An antibody Fv against a Bradyrhizobium blue copper domain protein

The surface this antibody covers is mostly loop. It consists of the target's N-terminal stretch, rich in alanine, glycine, threonine and proline, and a neighbouring patch formed by further loops and a valine on a strand. The target is a blue (type 1) copper domain-containing protein from an unclassified Bradyrhizobium, and the sequence shown may be a single domain of it.

Target sequence: MTANPGGAQATATPITRTFSRFTTVATAGDSAVLPNAGGSLQYTIKNAGSNSMNVFANPTASAPMSGILDSINGNSNTTPFALAAGKAVKFFCCAPGQWDTILSA

Starting design: VH: EVQLQQSGTVLARPGASVKMSCEASGYDLTDHYTHWLKKRPGQGLEWIGTIYPGIGFISYNQRFKGKAKLTAVTSTSTAYMELSSLTNEDSAVYYCTRFNNDDDDPGRFDYWGQGTTLTVSS VL: DIQMTQTTSSLSASLGDRVTISCRASQDIDKVLTWYQQKPDGTVKLLIYYTDILQSGVPSRFSGSGSGTDYSLTISNLEQEDVANYFCQQLYSSPFTFGGGTKLEIK

The predicted pose of the binder on its target:
Amino acid sequence: MTANPGGAQATATPITRTFSRFTTVATAGDSAVLPNAGGSLQYTIKNAGSNSMNVFANPTASAPMSGILDSINGNSNTTPFALAAGKAVKFFCCAPGQWDTILSA
Amino acid sequence: EVQLQQSGTVLARPGASVKMSCEASGYDLTDHYTHWLKKRPGQGLEWIGTIYPGIGFISYNQRFKGKAKLTAVTSTSTAYMELSSLTNEDSAVYYCTRFNNDDDDPGRFDYWGQGTTLTVSS
Amino acid sequence: DIQMTQTTSSLSASLGDRVTISCRASQDIDKVLTWYQQKPDGTVKLLIYYTDILQSGVPSRFSGSGSGTDYSLTISNLEQEDVANYFCQQLYSSPFTFGGGTKLEIK
């Protein structure tokens, strides 16, 4: 998979599979985006590229009527998770709209 | 063959709402961003926002929050944009376009709808 | 917002000519720059993305170059079918913004 050049949230490479391996990260900050943080979802991402990539939360509220934007580790919706080259991360959702992470060594 | 077929010309009065459509064929609408753009005469295109149904993604240009509402019905392969509280400033041609990032190349808007003309007049 | 500027609003050239259309960004957009052709009937076609990658099915007489804030589209060996409006777009930062366009006419 390729992280998207420019690193914008609205054109970020979508995460659609439980396990994703990114082999192309042309520039630091190239982007991917998680699905809406609903239910008991988990996604694992390996950065097998040569640069750090940014993983964004989805800017859409997980509960349609709540208006609560998705977050990663309690950060704002627009704050990405920086996944260093060679690292892997698991995103997991224990509460609506809230991603937490387990990062590899 | 990939195609985006947009709904026909709309004539509307100020204060009304309009909902226009963008029907996708030749690919799965669920698996792509669909972006919406506005073109007024003598002006450059403006980005309105985007929807990716398969991951529940919707994002708006701040200038269009509250003006535009993006939805999709994946069973009919159709994306929709609703414009509310219409004014003369909403008179424009509106485009939908597919953002493709399925390959190892950088993402790009590779297929465009033909445009929907909206005229708002008293 | 990143402003995209095409200072030339129209160009006139002869068949077989080589023309260059310029696009400037208000900040560095790291080559995330796209070129489109809009025919008089309103249809829009992707020509070039990421500064210099030619879209499949686009004639090789179209090419792109640039970096930082300054980008250009070159059309070699102009043909009558090249009569169109050409506009750039940055895909670096939301909101994604467009140049005002350059209309190309054949003398």
């Amino acid at each position: 998979m390729t992280a998207n050049p420019g690193g914008a949230q609205a054109t970020a490479t979508p995460i659609t599979r439980t396990f994703s391996r990114f082999t192309t990260v042309a520039t630091a900050g190239d982007s991917a985006v998680l699905p809406n943080a609903g239910g008991s979802l988990q996604y694992t991402i390996k950065n097998a590229g040569s640069n750090s990539m940014n993983v964004f939360a989805n800017p859409t509220a997980s509960a349609p009527m709540s208006g609560i934007l998705d977050s990663i580790n309690g950060n704002s919706n627009t704050t990405p998770f920086a996944l260093a080259a060679g690292k892997a991360v698991k995103f997991f959702c224990c509460a609506p709209g809230q991603w937490d992470t387990i990062l590899s060594a | 063959e990939v195609q985006l077929q947009q709904s026909g010309t709309v004539l509307a009065r100020p204060g009304a709402s309009v909902k226009m459509s963008c029907e996708a064929s030749g690919y799965d609408l669920t698996d792509h961003y669909t972006h919406w753009l506005k073109k007024r005469p003598g002006q450059g295109l403006e980005w309105i926002g985007t929807i990716y149904p398969g991951i529940g993604f919707i994002s708006y240009n701040q200038r269009f929050k509250g003006k535009a509402k993006l939805t999709a019905v994946t069973s009919t392969s159709t994306a929709y944009m609703e414009l509310s509280s219409l004014t003369n400033e909403d008179s424009a041609v509106y485009y939908c376009t597919r953002f493709n990032n399925d390959d190892d190349d950088p993402g790009r808007f590779d297929y465009w709808g033909q445009g929907t003309t909206l005229t708002v007049s008293s | 917002d990143i402003q995209m500027t095409q200072t030339t609003s129209s160009l006139s050239a002869s068949l077989g000519d080589r023309v260059t259309i310029s696009c400037r960004a208000s900040q560095d957009i790291d080559k995330v720059l796209t070129w489109y052709q809009q025919k008089p009937d309103g249809t829009v076609k992707l020509l070039i993305y990421y500064t210099d990658i030619l879209q499949s099915g686009v004639p090789s007489r179209f090419s792109g170059s640039g970096s930082g804030t300054d980008y250009s589209l070159t059309i070699s060996n102009l043909e009558q079918e090249d009569v169109a409006n050409y506009f750039c777009q940055q895909l670096y930062s939301s909101p994604f913004t467009f140049g005002g366009g350059t209309k190309l006419e054949i003398k």

Every structure and outcome here is a computed prediction, and none rests on a binding measurement. Numbering runs sequentially along each chain and follows no antibody scheme. Binder residues are marked heavy or light, and all others belong to the target.

At the start, the two CDR3 loops and nearby light-chain residues meet the target's N4 to T11. Heavy CDR1 lies against A10 to A12, while heavy CDR2 reaches P14, V33, P35 and N58 to T60. Each candidate is made from the baseline, the best design so far, and compared with it.

Candidate 1. Heavy Y33R replaces a CDR1 tyrosine that lies against the target's A10, T11 and A12 and hydrogen-bonds to the A12 backbone. The edit is predicted to be severely damaging, and the model can no longer place the antibody with confidence. A flat ring suits these small residues, whereas arginine is flexible and probably brings its charge into a spot with nothing to balance it. The starting design remains the baseline.

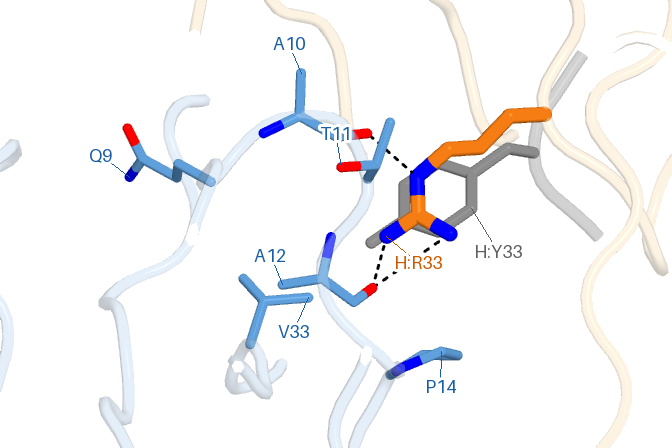
Heavy Y33R beside target Q9 to A12, P14 and V33, with the old side chain in gray, the new one in orange and target residues in blue. The close-ups each come from a single predicted structure, whose polar contacts are dashed; the discussion ignores those that don't recur across predictions.

Candidate 2. Light S93D changes a CDR3 serine that only grazes the target's A8. This candidate scores above the baseline. The aspartate makes the same faint contact, so the contacts do not explain the gain. Light S93D is carried forward into the new baseline.

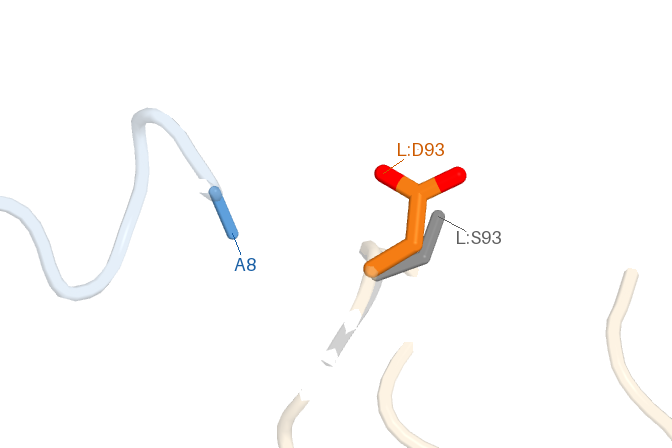
Light S93D with target A8.

Candidate 3. Light F96K removes a CDR3 phenylalanine that rests against the target's A8, A10 and T11. By the model, the result is far less likely to bind, and no reliable arrangement of the complex emerges. The ring probably supplies a nonpolar floor for the methyl groups of these residues, which a slender, charged lysine cannot reproduce. The phenylalanine stays.

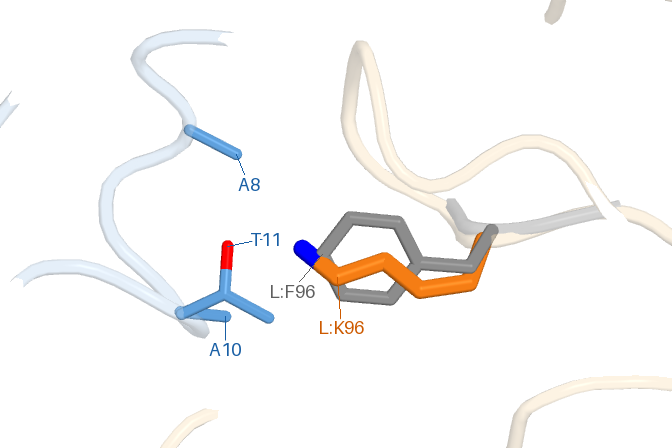
Light F96K, laid onto the earlier design's pose, with target A8, A10 and T11.

Candidate 4. Heavy I58G strips the side chain from a CDR2 residue whose backbone hydrogen-bonds to the target's T60. The modelled interaction gets weaker, although glycine keeps that bond. Since the contact survives, the cost may lie within the antibody, where glycine could loosen the segment that presents it. The edit is dropped.

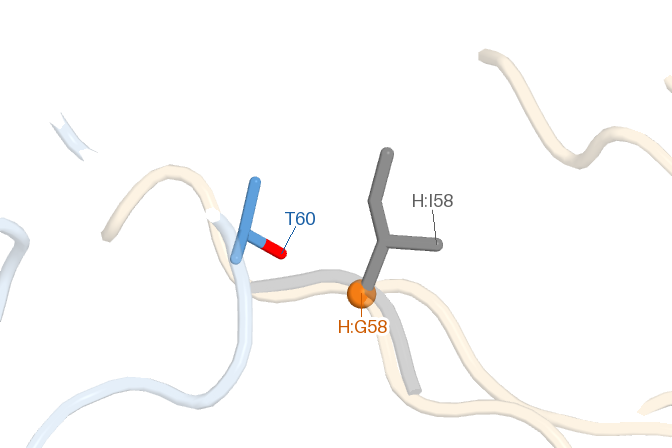
Heavy I58G with target T60.

Candidate 5. Heavy Y33D and heavy I58L are made together. The tyrosine contacts the target's A10 and T11 and bonds to the A12 backbone, while the isoleucine's backbone bonds to T60. The modelled interface deteriorates sharply, leaving no dependable pose. The pair does not separate the two effects, but losing the ring is the likelier cause, given candidate 1 and the close resemblance of leucine to isoleucine. Neither edit is kept.

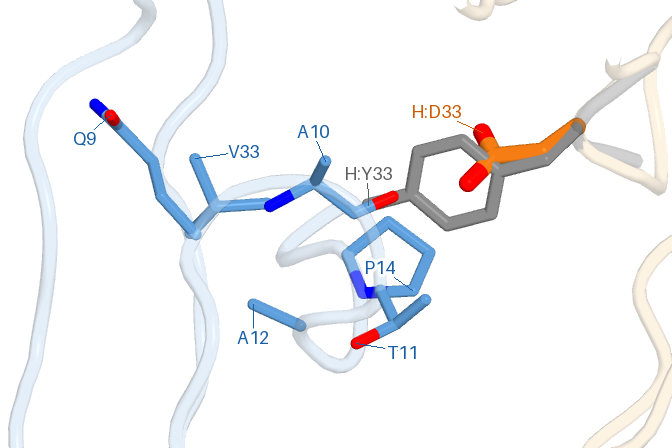
Heavy Y33D, laid onto the earlier design's pose, with target Q9 to A12, P14 and V33.

Candidate 6. Heavy F99S is combined with light L91Y, one edit in each CDR3. The phenylalanine sits against the target's T11, and the leucine brushes P5, G6 and T11. The candidate scores far below the baseline and cannot be positioned with confidence. Serine may leave a hollow beside T11, or tyrosine may crowd the same region, and either could account for the result. The baseline stands.

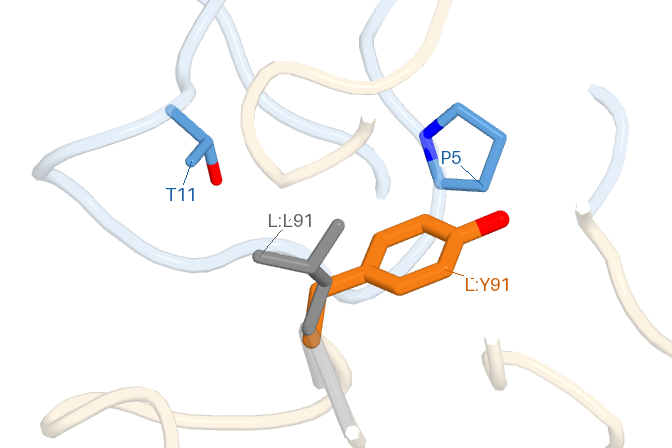
Light L91Y, laid onto the earlier design's pose, with target P5 and T11.

Candidate 7. Heavy G56D adds a side chain to a CDR2 glycine whose backbone hydrogen-bonds to the target's T60. The edit is predicted to be tolerated, with about the same outcome as the baseline. The T60 bond persists. Elsewhere, heavy Y33 gains contact with P14, and heavy D103 loses its backbone bond to T2. The position seems to have room for an acidic side chain, but with no clear gain the edit is left out.

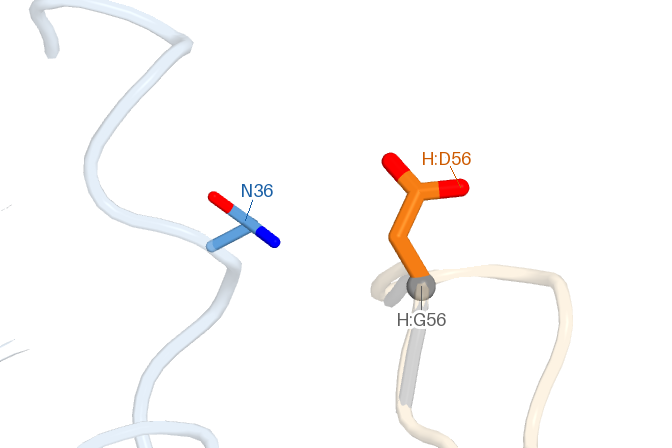
Heavy G56D with target N36.

Candidate 8. Heavy S59L and light L91M both alter residues in slight contact with the target, the CDR2 serine with A10 and P59, and the CDR3 leucine with P5, G6 and T11. The modelled interaction gets much weaker, and the pose becomes uncertain. Leucine is bulkier than serine and methionine reaches farther than leucine, so crowding is plausible at either site. The loss cannot be assigned to one edit, and both are discarded.

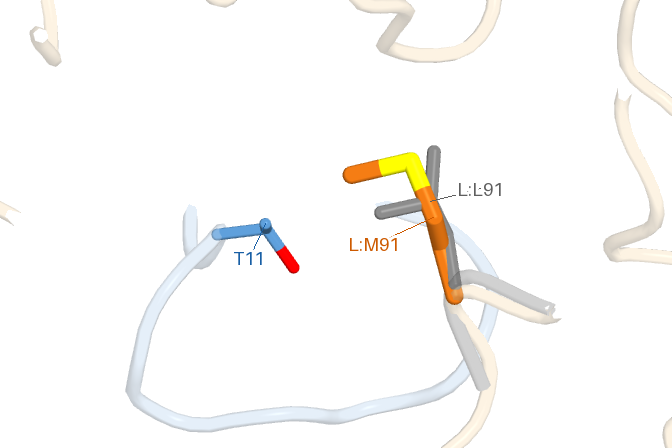
Light L91M with target T11.

Candidate 9. Heavy D104P puts proline in place of a CDR3 aspartate that just reaches the target's T2. The candidate is less likely to bind, by the model. Proline keeps the marginal contact, while neighbouring heavy D103 trades a bond from its own backbone to T2 for side-chain bonds to that residue's backbone and side chain. Proline may restrict the loop unfavourably, and the new bonds evidently do not compensate. The aspartate is retained.

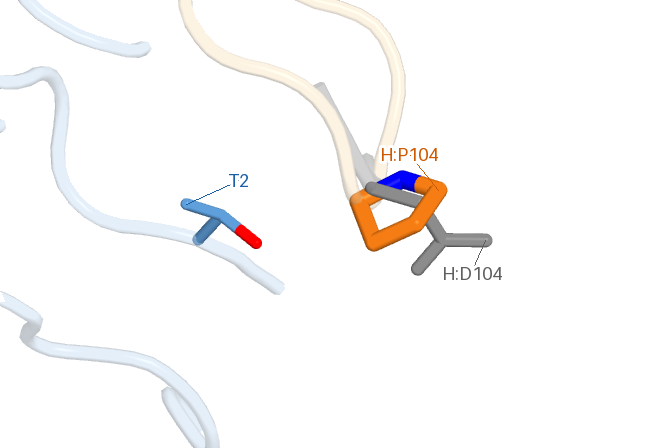
Heavy D104P with target T2.

Candidate 10. Heavy F99I, a single edit, exchanges the CDR3 ring that meets the target's T11 for a branched aliphatic side chain. It is predicted to be highly damaging, with no trustworthy placement of the antibody. Isoleucine is also hydrophobic, so the position appears to need the reach or flat shape of phenylalanine. That would also fit candidate 6, where serine occupies this position. The baseline is unchanged.

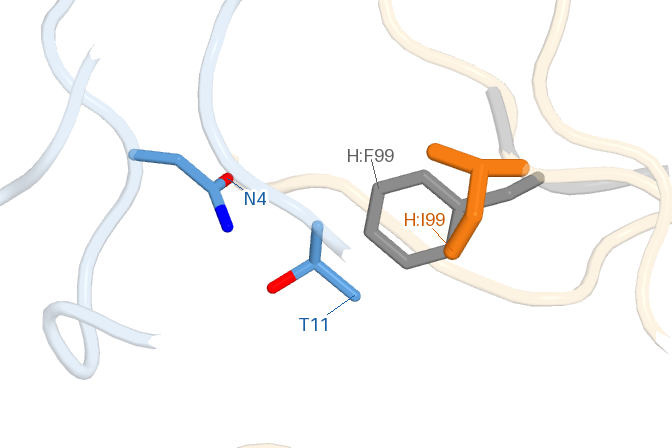
Heavy F99I with target N4 and T11.

Candidate 11. Heavy F57H alters a CDR2 phenylalanine that spans the target's Q9, A10, V33, N58 and P59. The modelled interface deteriorates. Histidine holds on to A10 and P59 but loses Q9, V33 and N58. Its smaller, more polar ring probably bridges the N-terminal stretch and the neighbouring patch less well, and the edit is not adopted.

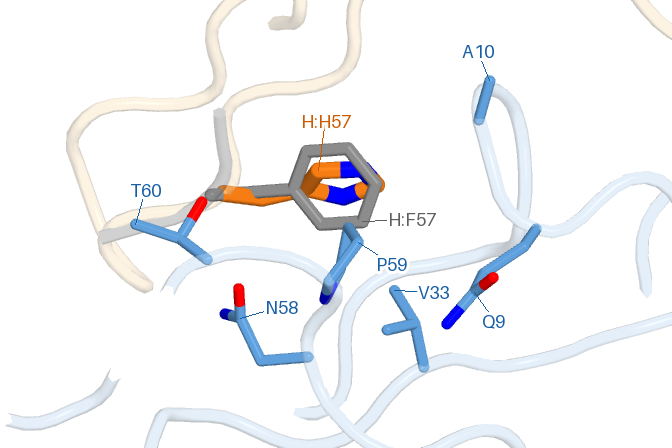
Heavy F57H with target Q9, A10, V33, N58, P59 and T60.

Candidate 12. Heavy N101I is paired with light V32G. The CDR3 asparagine hydrogen-bonds to the backbone of the target's T11, and the CDR1 valine leans on P5. This candidate scores well below the baseline, by a large margin, and yields no credible pose. Isoleucine cannot form the side-chain hydrogen bond, and glycine offers the proline little nonpolar surface. Either loss or both could be responsible, and both edits are set aside.

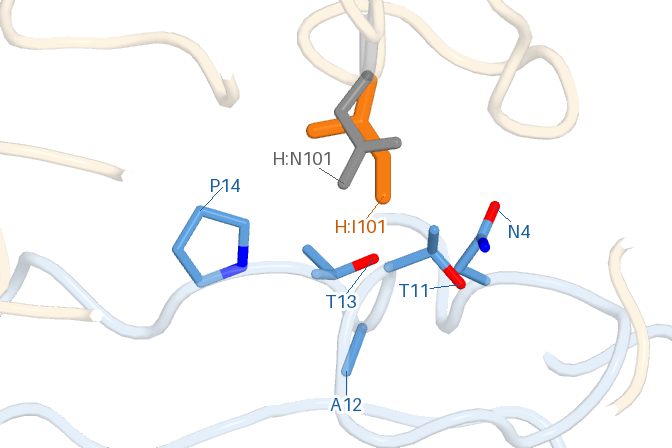
Heavy N101I with target N4 and T11 to P14.

Candidate 13. Light S94V changes a CDR3 serine at the fringe of the target's A8. By the model, the antibody becomes much less likely to bind, and its position on the target is unresolved. So faint an original contact does little to explain the size of the effect. Valine may fit poorly because it branches close to the backbone and has no polar group to offer the target's main chain. It is not kept.

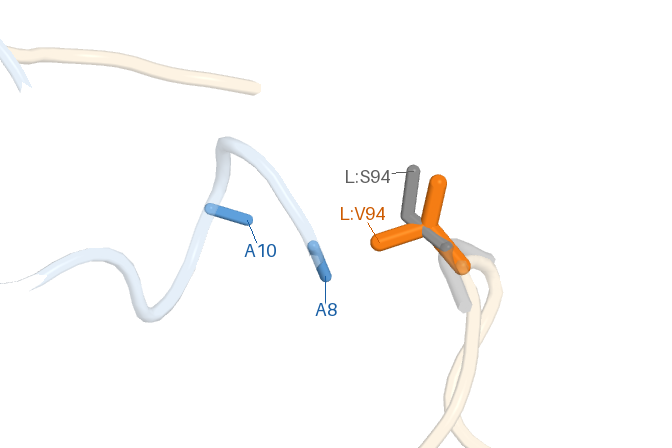
Light S94V with target A8 and A10.

Candidate 14. Heavy Y33R returns, now with heavy G107D. The tyrosine touches the target's A10 and T11 and bonds to the A12 backbone, and the CDR3 glycine bonds through its backbone to N4. Together the edits are predicted to be very damaging, and the model settles on no convincing complex. Heavy Y33R alone has a similar effect in candidate 1, so this says little about heavy G107D except that it provides no rescue. The baseline holds.

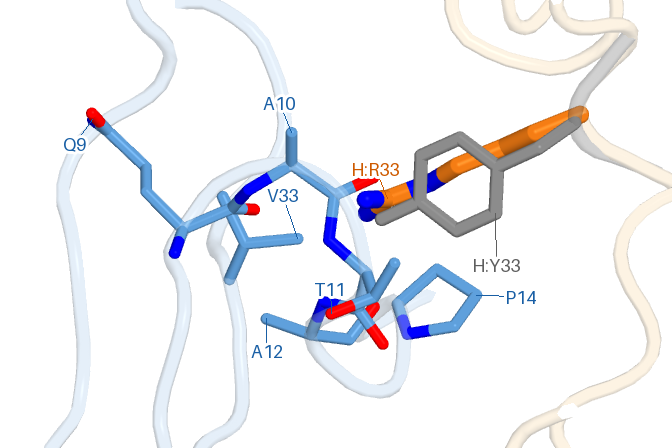
Heavy Y33R, laid onto the earlier design's pose, with target Q9 to A12, P14 and V33.

Candidate 15. Heavy I58L is tried alone, at the CDR2 position whose backbone bonds to the target's T60. The modelled interaction is essentially unchanged, and the bond remains. Leucine apparently gives the local support that glycine lacks in candidate 4. The result also points to heavy Y33D as the main source of the loss in candidate 5. Isoleucine stays in the baseline.

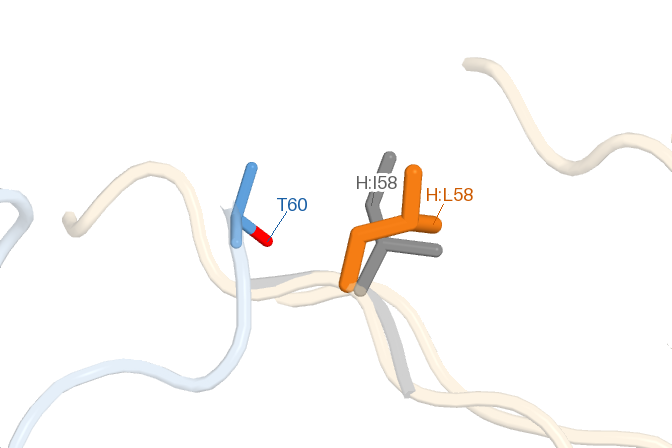
Heavy I58L with target T60.

Candidate 16. Heavy G56E and light S94E introduce two glutamates. The glycine's backbone bonds to the target's T60, and the serine lightly touches A8. The modelled interface improves. Heavy E56 preserves the T60 bond, while light E94 lies against A10 and hydrogen-bonds to the backbone of Q9 and A10. Heavy T50 also comes into contact with A10. Unlike the valine of candidate 13, glutamate can extend a hydrogen-bond acceptor to the target's backbone NH groups. That is a plausible source of the gain, though neither edit is tested alone. Both enter the baseline.

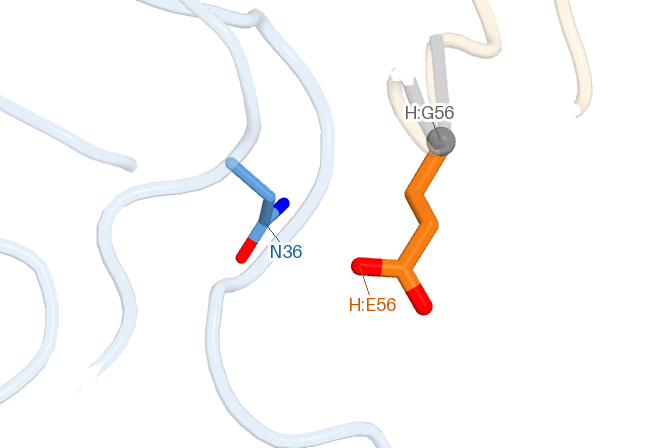
Heavy G56E with target N36.

Candidate 17. Light L91T shortens the CDR3 leucine that skims the target's P5, G6 and T11. The edit is predicted to be advantageous. Threonine makes only light contact, with P5, A8 and T11, and the larger changes occur in the heavy chain. Heavy F99 now meets N4, and heavy N101 contacts P14 and regains its bond to the T11 backbone, while heavy I55 loses contact with P14. A smaller residue may let the target settle closer to heavy CDR3. This would fit the losses with the longer tyrosine and methionine, although each of those comes with a second edit. Light L91T is carried forward.

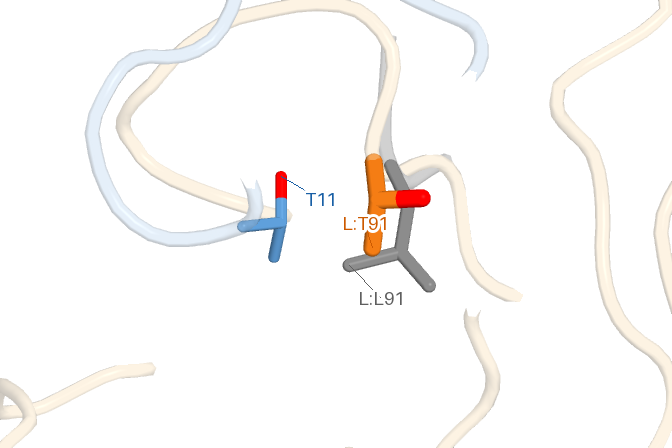
Light L91T with target T11.

Candidate 17 is the best design overall, combining heavy G56E with light L91T, S93D and S94E. It scores far above the starting design, and its predicted interface is moderately confident.

Final design: VH: EVQLQQSGTVLARPGASVKMSCEASGYDLTDHYTHWLKKRPGQGLEWIGTIYPGIEFISYNQRFKGKAKLTAVTSTSTAYMELSSLTNEDSAVYYCTRFNNDDDDPGRFDYWGQGTTLTVSS VL: DIQMTQTTSSLSASLGDRVTISCRASQDIDKVLTWYQQKPDGTVKLLIYYTDILQSGVPSRFSGSGSGTDYSLTISNLEQEDVANYFCQQTYDEPFTFGGGTKLEIK

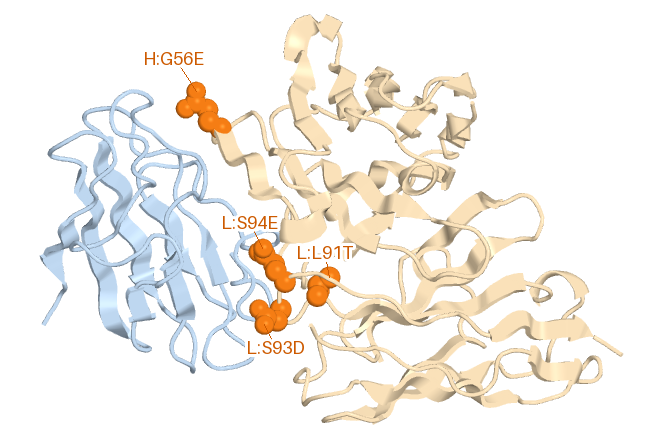
The final complex, with the target in pale blue, the binder in pale orange and side chains that differ from the start as orange spheres.

Against this target, the predictions favor aromatic rings around the small residues of the N-terminal stretch, together with hydrogen bonds to its backbone. Tyrosine at heavy 33 and phenylalanine at heavy 99 and light 96 enclose the target's A8 and A10 to A12. Phenylalanine at heavy 57 links this stretch to V33, N58 and P59. In the final model, heavy Y33, H35 and N101 and light E94 bond to the backbone from Q9 to A12, while light V32, light Y50 and heavy P106 surround P5.

Heavy 56 and 58 hold the target's T60 through their backbones and allow some choice of side chain. Glycine or an acidic residue suits heavy 56, where the final glutamate also touches N36, and isoleucine or leucine suits heavy 58. In light CDR3, the predictions favor the small threonine at 91, aspartate at 93 and glutamate at 94, the last tested only alongside heavy G56E.

They disfavor charged replacements for the rings at heavy 33 and light 96, isoleucine at heavy 99, histidine at heavy 57, glycine at heavy 58, proline at heavy 104 and valine at light 94. Longer side chains at light 91 are also suspect, on the less direct evidence of paired edits.